# An antibody Fv against a helical surface of an ant PPR motif protein

The surface covered by this antibody Fv was mostly helical, with hydrophobic side chains set among charged ones. It belongs to the leucine-rich PPR motif-containing protein, mitochondrial-like, of Wasmannia auropunctata, and the sequence may represent a single domain. All structures and binding outcomes here came from computation, and none from experiment.

Target sequence: LNVSIQNIIRYANDFVDSSCSRQALTDVGQIGLKLGREKLCFAIFEAMRCKGIEIRPHFYWPLLIASRNKGEAKIYSLLKSMTDADVEMDFDTLLHYVYPYINTARPIDTLQRLQLCNIPKVIMFTPLLSFLLQHNR

Starting design: VH: EVQLVESGPGLVKPSETLSLTCTVSRFSDDRGRWTWIRQPPGKGLEWIGGISEFGFTDYSSWAKSRVTISVDTSKNQFSLKLSSVTAADTAVYYCARAERIEELSNFELELWGQGTLVTVSS VL: DIQMTQSPSSLSASVGDRVTITCQSIKSIKNNNLGWYQQKPGKAPKLLIYEASKLLSGVPSRFSGSGSGTDFTLTISSLQPEDFATYYCAGYDSKKRIITFGQGTKVEIK

Predicted complex (target, then binder):
């Protein structure tokens, strides 16, 4: 299946332009997430940004789940992608879909790694504390 | 390693379209952006615009009305067309790209071509 | 587009001097998306510093970057003869996905 991602995005953009429906891009993006096609999902996110459609933090949750066993470097890479795309990090994403998948045995090191992903300290602290308390750390 | 080479006519007449091609050694980097930058003789760098592997373009404000950037992945090329040129468009034109290195983003231009001078003259 | 203003436009310094170049943007640069480039005559620019303060691999440690928000600085702690060049900052507007270069700072060795 070698359908060009560019062609898929072009058709999706043409459909949105002709119908004025922003939901079509969101629906294609969610289908790409369900099919585990990371590259297609990022292409759709770029199309959504170009059309002024906000990318919400929960759009990244399936990508984070799919990456949970691919090493913590992959999780940090996804977080950097989120902040590079101006997706605002939130409590639920960090608590439920980041901290369970990375090393938190040395919380200071974890915080430093998150700062390299451009996540503000005010956002990262409370979810880390909640996570550590829930796991008796 | 990825290499970039600019090519195209070195002389363009006023009111015509400047057309340049950047040939790259490979196109396989995800979420990368291929860009054009110019530098008039003796002056500073001016970012023109860029195109993603997915075909999405972004342009500086002055470029939006006159510039088209396109990509042909089958030829490992991306191109610049600048319409209605004047003497002010005389410059060295560079193509550039951020090669994806774990800590670099698509915004930092690590890889540059050698540049090609385009002169706009009768 | 983000407007970037560099200071000074040019300077002369001796080998061993500490050199400081500043870059100011009209609006805040998000996520420290600012780079510093070195360009020698007849050559393409080279990236030195990314994300305001991170040194690219292979760049001598005498180069450093600092700053955030609207004010950024490139420092050369001990100027060497090979550092004669023009230096550019470049800011990134992540919403518009536009890169803007400063006007450049020419560093001349006395």
């Amino acid at each position: 299946l070698n359908v060009s991602i560019q062609n898929i995005i072009r058709y999706a953009n043409d459909f949105v332009d002709s119908s004025c429906s922003r939901q079509a891009l969101t629906d294609v993006g969610q289908i790409g997430l369900k099919l585990g096609r990371e590259k297609l999902c990022f292409a759709i996110f770029e199309a959504m940004r170009c059309k002024g459609i906000e990318i919400r933090p929960h759009f990244y949750w399936p990508l984070l789940i799919a990456s949970r066993n691919k090493g913590e470097a992959k999780i940090y890479s996804l977080l950097k992608s989120m902040t590079d795309a101006d997706v605002e990090m939130d409590f639920d994403t960090l608590l439920h879909y980041v901290y369970p998948y990375i090393n938190t045995a040395r919380p200071i090191d974890t915080l430093q790694r998150l700062q390299l992903c451009n996540i503000p300290k005010v956002i990262m602290f409370t979810p880390l504390l909640s996570f550590l308390l829930q796991h008796n750390r | 390693e990825v290499q970039l080479v600019e090519s195209g006519p070195g002389l363009v007449k006023p009111s015509e379209t400047l057309s340049l091609t950047c040939t790259v050694s490979r196109f396989s980097d995800d979420r990368g952006r291929w860009t054009w930058i110019r530098q008039p003789p003796g002056k500073g760098l001016e970012w023109i615009g860029g195109i993603s592997e997915f075909g999405f373009t972004d342009y500086s404000s002055w470029a939006k009305s006159r510039v088209t950037i396109s990509v042909d992945t089958s030829k490992n090329q991306f191109s610049l067309k600048l319409s209605s040129v004047t003497a002010a468009d005389t410059a060295v034109y560079y193509c550039a790209r951020a090669e994806r290195i774990e800590e670099l983003s698509n915004f930092e231009l690590e890889l540059w071509g050698q540049g090609t001078l385009v002169t706009v003259s009768s | 587009d983000i407007q970037m203003t560099q200071s000074p436009s040019s300077l002369s310094a001796s080998v061993g001097d500490r050199v400081t170049i500043t870059c100011q943007s009209i609006k805040s640069i998000k996520n420290n998306n600012l780079g510093w480039y070195q360009q020698k005559p007849g050559k393409a620019p080279k990236l030195l510093i990314y994300e305001a303060s991170k040194l690219l691999s292979g760049v001598p440690s005498r180069f450093s970057g600092s700053g955030s928000g609207t004010d950024f600085t490139l420092t050369i702690s001990s100027l060497q003869p090979e550092d004669f060049a023009t230096y550019y900052c470049a800011g990134y507007d992540s919403k518009k996905r536009i890169i803007t270069f400063g006007q450049g700072t020419k560093v001349e060795i006395k």

Binder residues carry H: or L: for the heavy or light chain, and target residues have no prefix. Numbering runs sequentially along each chain.

At the start, H:Phe54 lay against Lys39 and Ala43, H:Phe56 against Ile9, Glu46, Ala47 and Cys50, and H:Arg31 against Phe42. The light chain supplied salt bridges to Glu46, Lys80 and Asp86. Each round applied script-chosen edits to the current lead, the best design up to that point, and was judged against it.

## The loops facing Phe42 and Asp86

In round 1, H:G55F/L:S94V ranked worse than the starting design. H:Gly55 had made no steady contact, while L:Ser94 had hydrogen-bonded to Asp86. Valine lacks that hydroxyl, and replacing glycine can strain a loop, but the variant could not be placed reliably, so either explanation is tentative.

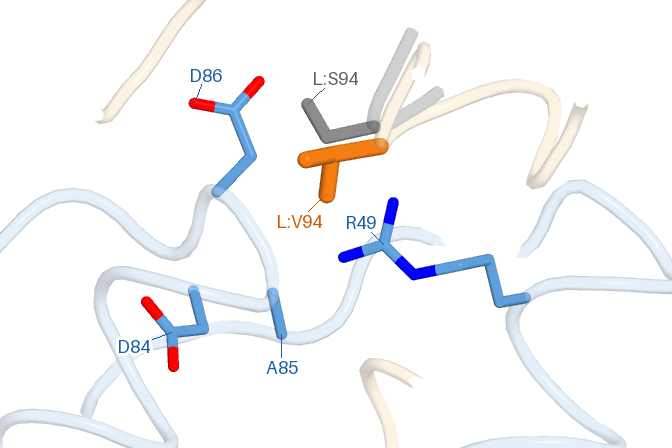
L:S94V, with the old side chain gray, the new one orange, and target residues Arg49, Asp84, Ala85 and Asp86 blue. In every panel, a dashed line is a polar contact in that particular model; a bond that most other predictions lack is treated as absent in the text.

Round 2, H:R31F/L:K95Y, was predicted to weaken binding. H:Arg31 had rested on Phe42 and hydrogen-bonded to Ser81, whereas L:Lys95 only grazed Arg49 and Asp86. A phenylalanine side chain cannot donate that bond, a possible cost, though no dependable structure emerged and the edits were not separated.

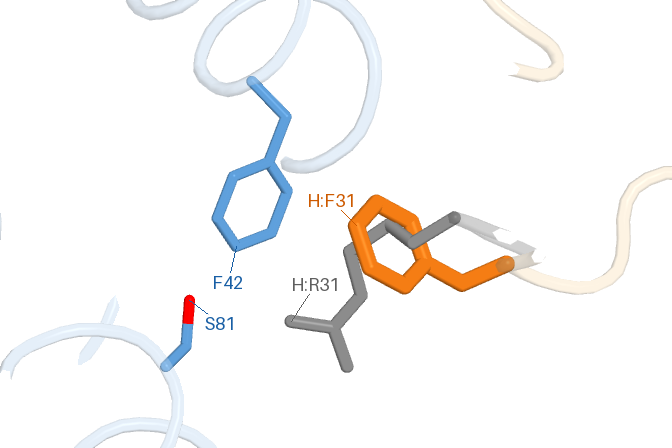
H:R31F beside the target's Phe42 and Ser81.

## CDR-H3 and neighbouring loops

Predicted binding improved in round 3 with H:E110H, which became the current lead. Neither glutamate nor histidine touched the target steadily. Elsewhere, H:Asp29 gained a salt bridge to Lys39, H:Phe54 reached Phe42, and H:Phe56 met Asn13. The substitution may have acted indirectly, by changing how the loops sat.

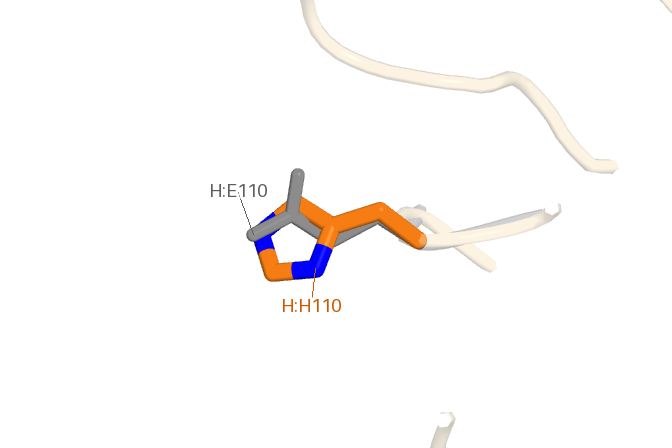
H:E110H, with no target residue near enough to draw.

Round 4 brought H:F54Y/H:S105I, which ranked far worse. H:Phe54 had nestled among Ile9, Lys39, Phe42 and Ala43, and H:Ser105 had hydrogen-bonded to Lys80 and Asp84. The variant's placement was uncertain. Adding a hydroxyl in a largely nonpolar spot, or removing one from a polar spot, could each have hurt.

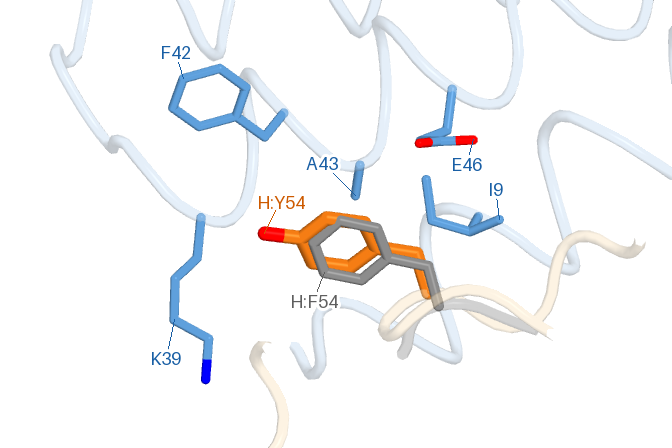
H:F54Y among the target's Ile9, Lys39, Phe42, Ala43 and Glu46.

In round 5, H:S105D/L:K30I was predicted to destabilize the complex greatly. Isoleucine could not keep the salt bridge from L:Lys30 to Asp86, and aspartate put a negative charge where H:Ser105 had bonded to Asp84. Both seem unsuited to this acidic patch, although no trustworthy model confirmed it.

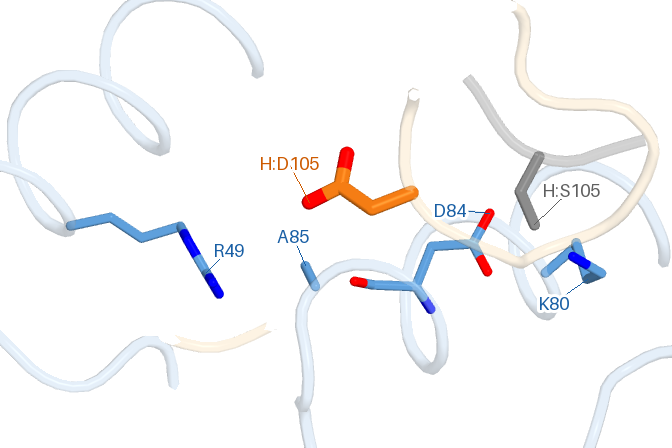
H:S105D laid onto the earlier design's pose, near the target's Arg49, Lys80, Asp84 and Ala85.

H:F107Y, in round 6, ranked far better and was carried forward. Phenylalanine had made no steady contact, and tyrosine just brushed Asp84. H:Arg100 now lay against the like-charged Lys80 and H:Leu104 against Tyr76, while H:Phe56 left Asn13 and L:Glu51 lost its salt bridge to Lys80. A hydroxyl suits an aspartate neighbour, but so light a touch hardly explains the gain; a resettling of CDR-H3 may have contributed.

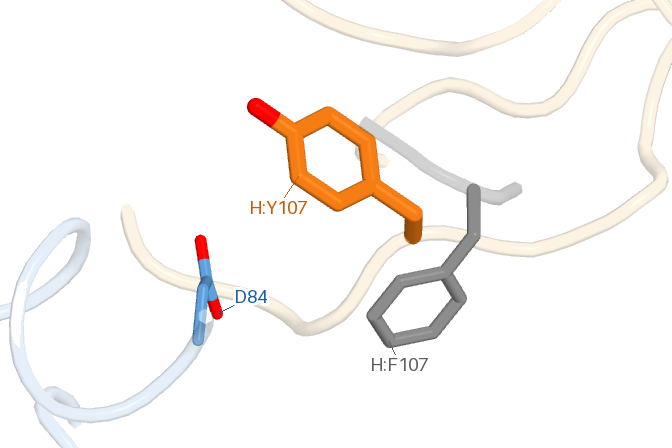
H:F107Y next to the target's Asp84.

## CDR-L3 near Arg49 and Asp86

Round 7, L:S94G, left predicted binding essentially unchanged and was not kept. Serine by now only skimmed Asp86, and glycine skimmed Asp84. L:Lys95 settled against Asp86, while H:Ser52 lost its hydrogen bond to Glu46 and H:Phe54 its contact with Phe42. The serine side chain apparently mattered little in this lead.

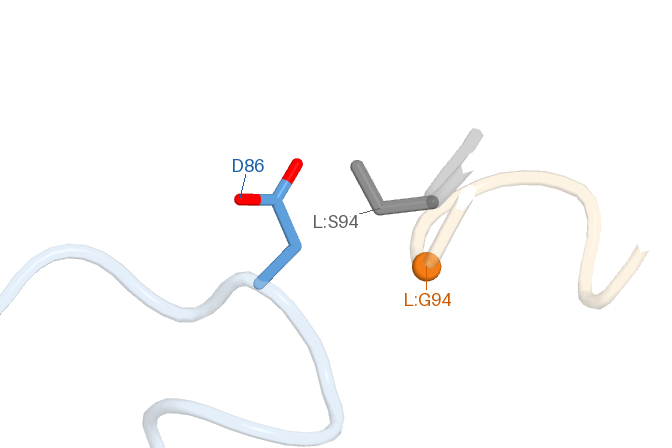
L:S94G near the target's Asp86.

With L:R97K in round 8, the design ranked about the same, so the current lead stayed. Both side chains leaned on Arg49. The close approach of positive charges eased at this position but appeared between H:Arg33 and Arg49. Either long, basic residue seemed acceptable.

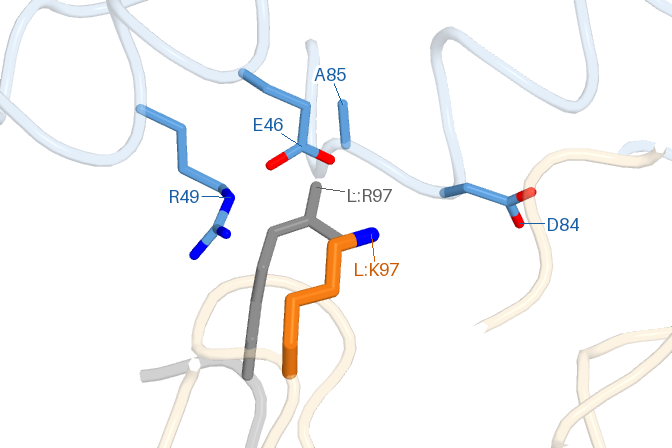
L:R97K with the target's Glu46, Arg49, Asp84 and Ala85.

## Heavy-chain loops along the helices

Round 9's H:F54W reduced predicted binding. Phenylalanine had touched Lys39, Phe42 and Ala43; tryptophan kept Ala43 but traded the others for Ile5, and the bond from H:Ser52 to Glu46 disappeared. The larger ring probably fitted this site less well.

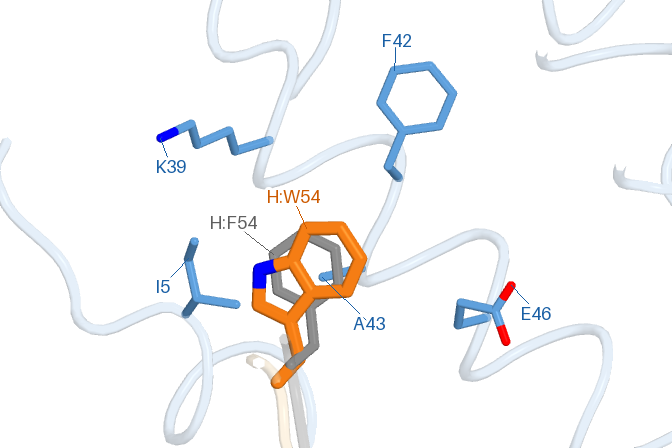
H:F54W amid the target's Ile5, Lys39, Phe42, Ala43 and Glu46.

H:L104F ranked worse in round 10. Leucine had fitted against Tyr76, Lys80, Leu116 and Cys117. Phenylalanine retained the backbone hydrogen bond to Lys80 but packed only against Tyr76 and Ser77. A branched aliphatic side chain seemed better shaped than a flat ring to span these helices.

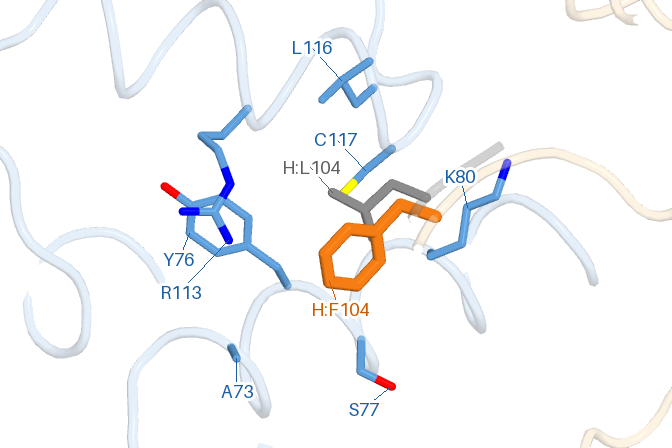
H:L104F with target residues including Tyr76, Ser77, Lys80, Leu116 and Cys117.

In round 11, H:E53P was predicted to weaken binding sharply. Glutamate had only grazed Lys39, and proline only grazed Gln6. H:Phe56 regained Asn13, while H:Leu104 stopped packing against Lys80. These small shifts do not explain the drop, though proline's constrained backbone may have distorted CDR-H2.

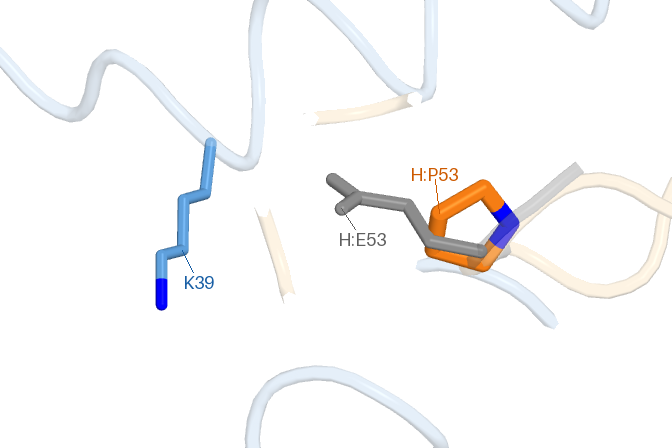
H:E53P beside the target's Lys39.

Predicted binding was also much reduced by H:R31Y in round 12. Tyrosine exchanged arginine's contact with Phe42 for a hydrogen bond to Glu46, and H:Arg100 no longer rested on Lys80. Along with round 2, this suggested that flexible arginine suits the position better than an aromatic ring, even one that adds a hydrogen bond.

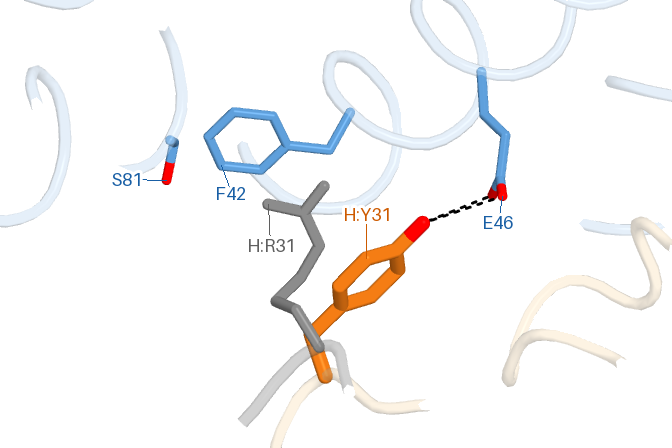
H:R31Y near the target's Phe42, Glu46 and Ser81.

Round 13 tested H:F54E/L:R97N, which ranked worse. Glutamate gave up the ring's contacts with Lys39, Phe42 and Ala43, whereas asparagine still touched Arg49. H:Arg33 formed a salt bridge to Glu46 close to the positive Arg49, H:Ser52 lost Glu46, and H:Phe56 swapped Cys50 for Ala43. Lost hydrophobic packing is the likelier cause, but neither edit was tried alone.

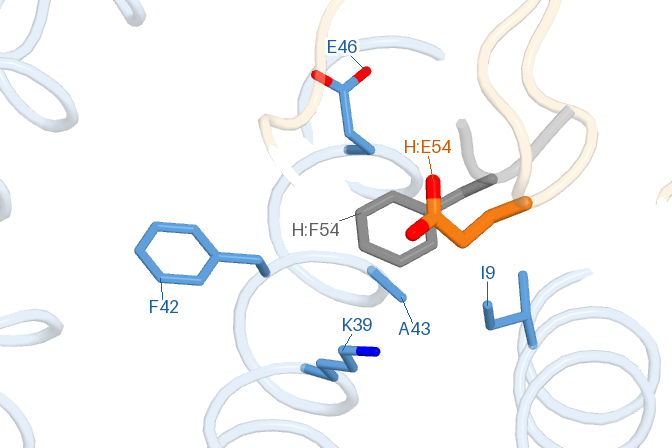
H:F54E facing the target's Ile9, Lys39, Phe42, Ala43 and Glu46.

## Along CDR-H3 and CDR-H1

Round 14, H:R100F/H:E103I, was predicted to destabilize the complex severely. H:Arg100 had lain against Lys80 and formed a salt bridge with Asp84, while H:Glu103 had scarcely reached Ala73. The variant found no reliable pose. Removing the salt bridge is a plausible cost, though either hydrophobic replacement could have been responsible.

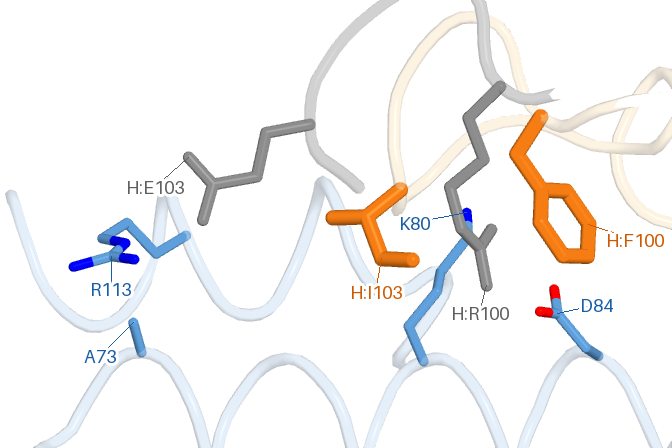
H:R100F/H:E103I laid onto the earlier design's pose, with the target's Ala73, Lys80, Asp84 and Arg113.

In round 15, H:R33Q/H:A98L was predicted to strengthen binding, and both edits were kept. Neither position contacted the target steadily before or after. L:Ser94 now lay against Asp84 and hydrogen-bonded to its backbone, L:Lys95 reached Ala85, and H:Leu104 lost its packing against Lys80. Removing a positive charge or filling space at the base of CDR-H3 may have helped indirectly; the credit cannot be divided.

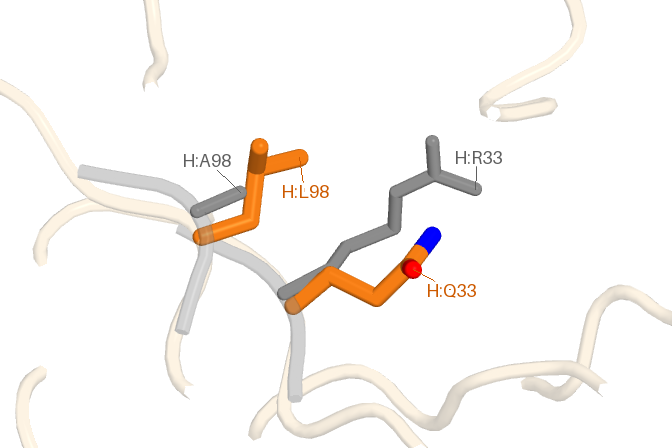
H:R33Q/H:A98L, with no target residue close enough to show.

## The interface as a whole

The best design combined H:R33Q/H:A98L/H:F107Y/H:E110H and ranked far better than the start.

Final design: VH: EVQLVESGPGLVKPSETLSLTCTVSRFSDDRGQWTWIRQPPGKGLEWIGGISEFGFTDYSSWAKSRVTISVDTSKNQFSLKLSSVTAADTAVYYCARLERIEELSNYELHLWGQGTLVTVSS VL: DIQMTQSPSSLSASVGDRVTITCQSIKSIKNNNLGWYQQKPGKAPKLLIYEASKLLSGVPSRFSGSGSGTDFTLTISSLQPEDFATYYCAGYDSKKRIITFGQGTKVEIK

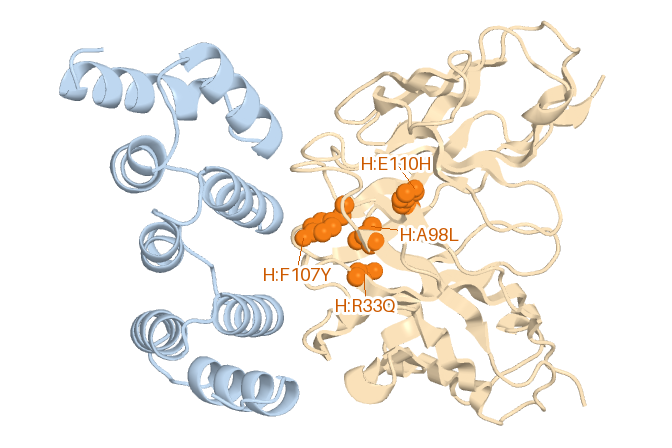
The final complex, with the target pale blue, the binder pale orange, and side chains that differ from the start as orange spheres.

The predictions favored well-fitted hydrophobic anchors: phenylalanines at H:54 and H:56 over the helical face around Ile9, Phe42 and Ala47, and leucine at H:104 against Tyr76, Leu116 and Cys117. Beside Phe42, they preferred arginine at H:31.

Around those anchors, the favored design matched charge with opposite charge. H:Arg100 paired with Asp84, L:Lys30 and L:Lys95 with Asp86, L:Arg97 with Glu46, H:Asp58 with Arg49, and H:Glu103 with Arg113. Neutral polar residues completed the interface, with H:Ser52 bonding to Glu46, H:Asn106 bonding to Lys80 and Asn118, and H:Tyr107 resting on Asp84.

The predictions argued against larger rings at H:54 and H:104, aromatics at H:31 and proline at H:53. Less certainly, because the evidence came from paired edits, they disfavored an acid at H:54, replacing H:Ser105, and removing the basic partners of Asp84 and Asp86. Every retained edit fell at a position that had lacked steady target contact, so the predictions favored preserving the anchors and adjusting the residues around them.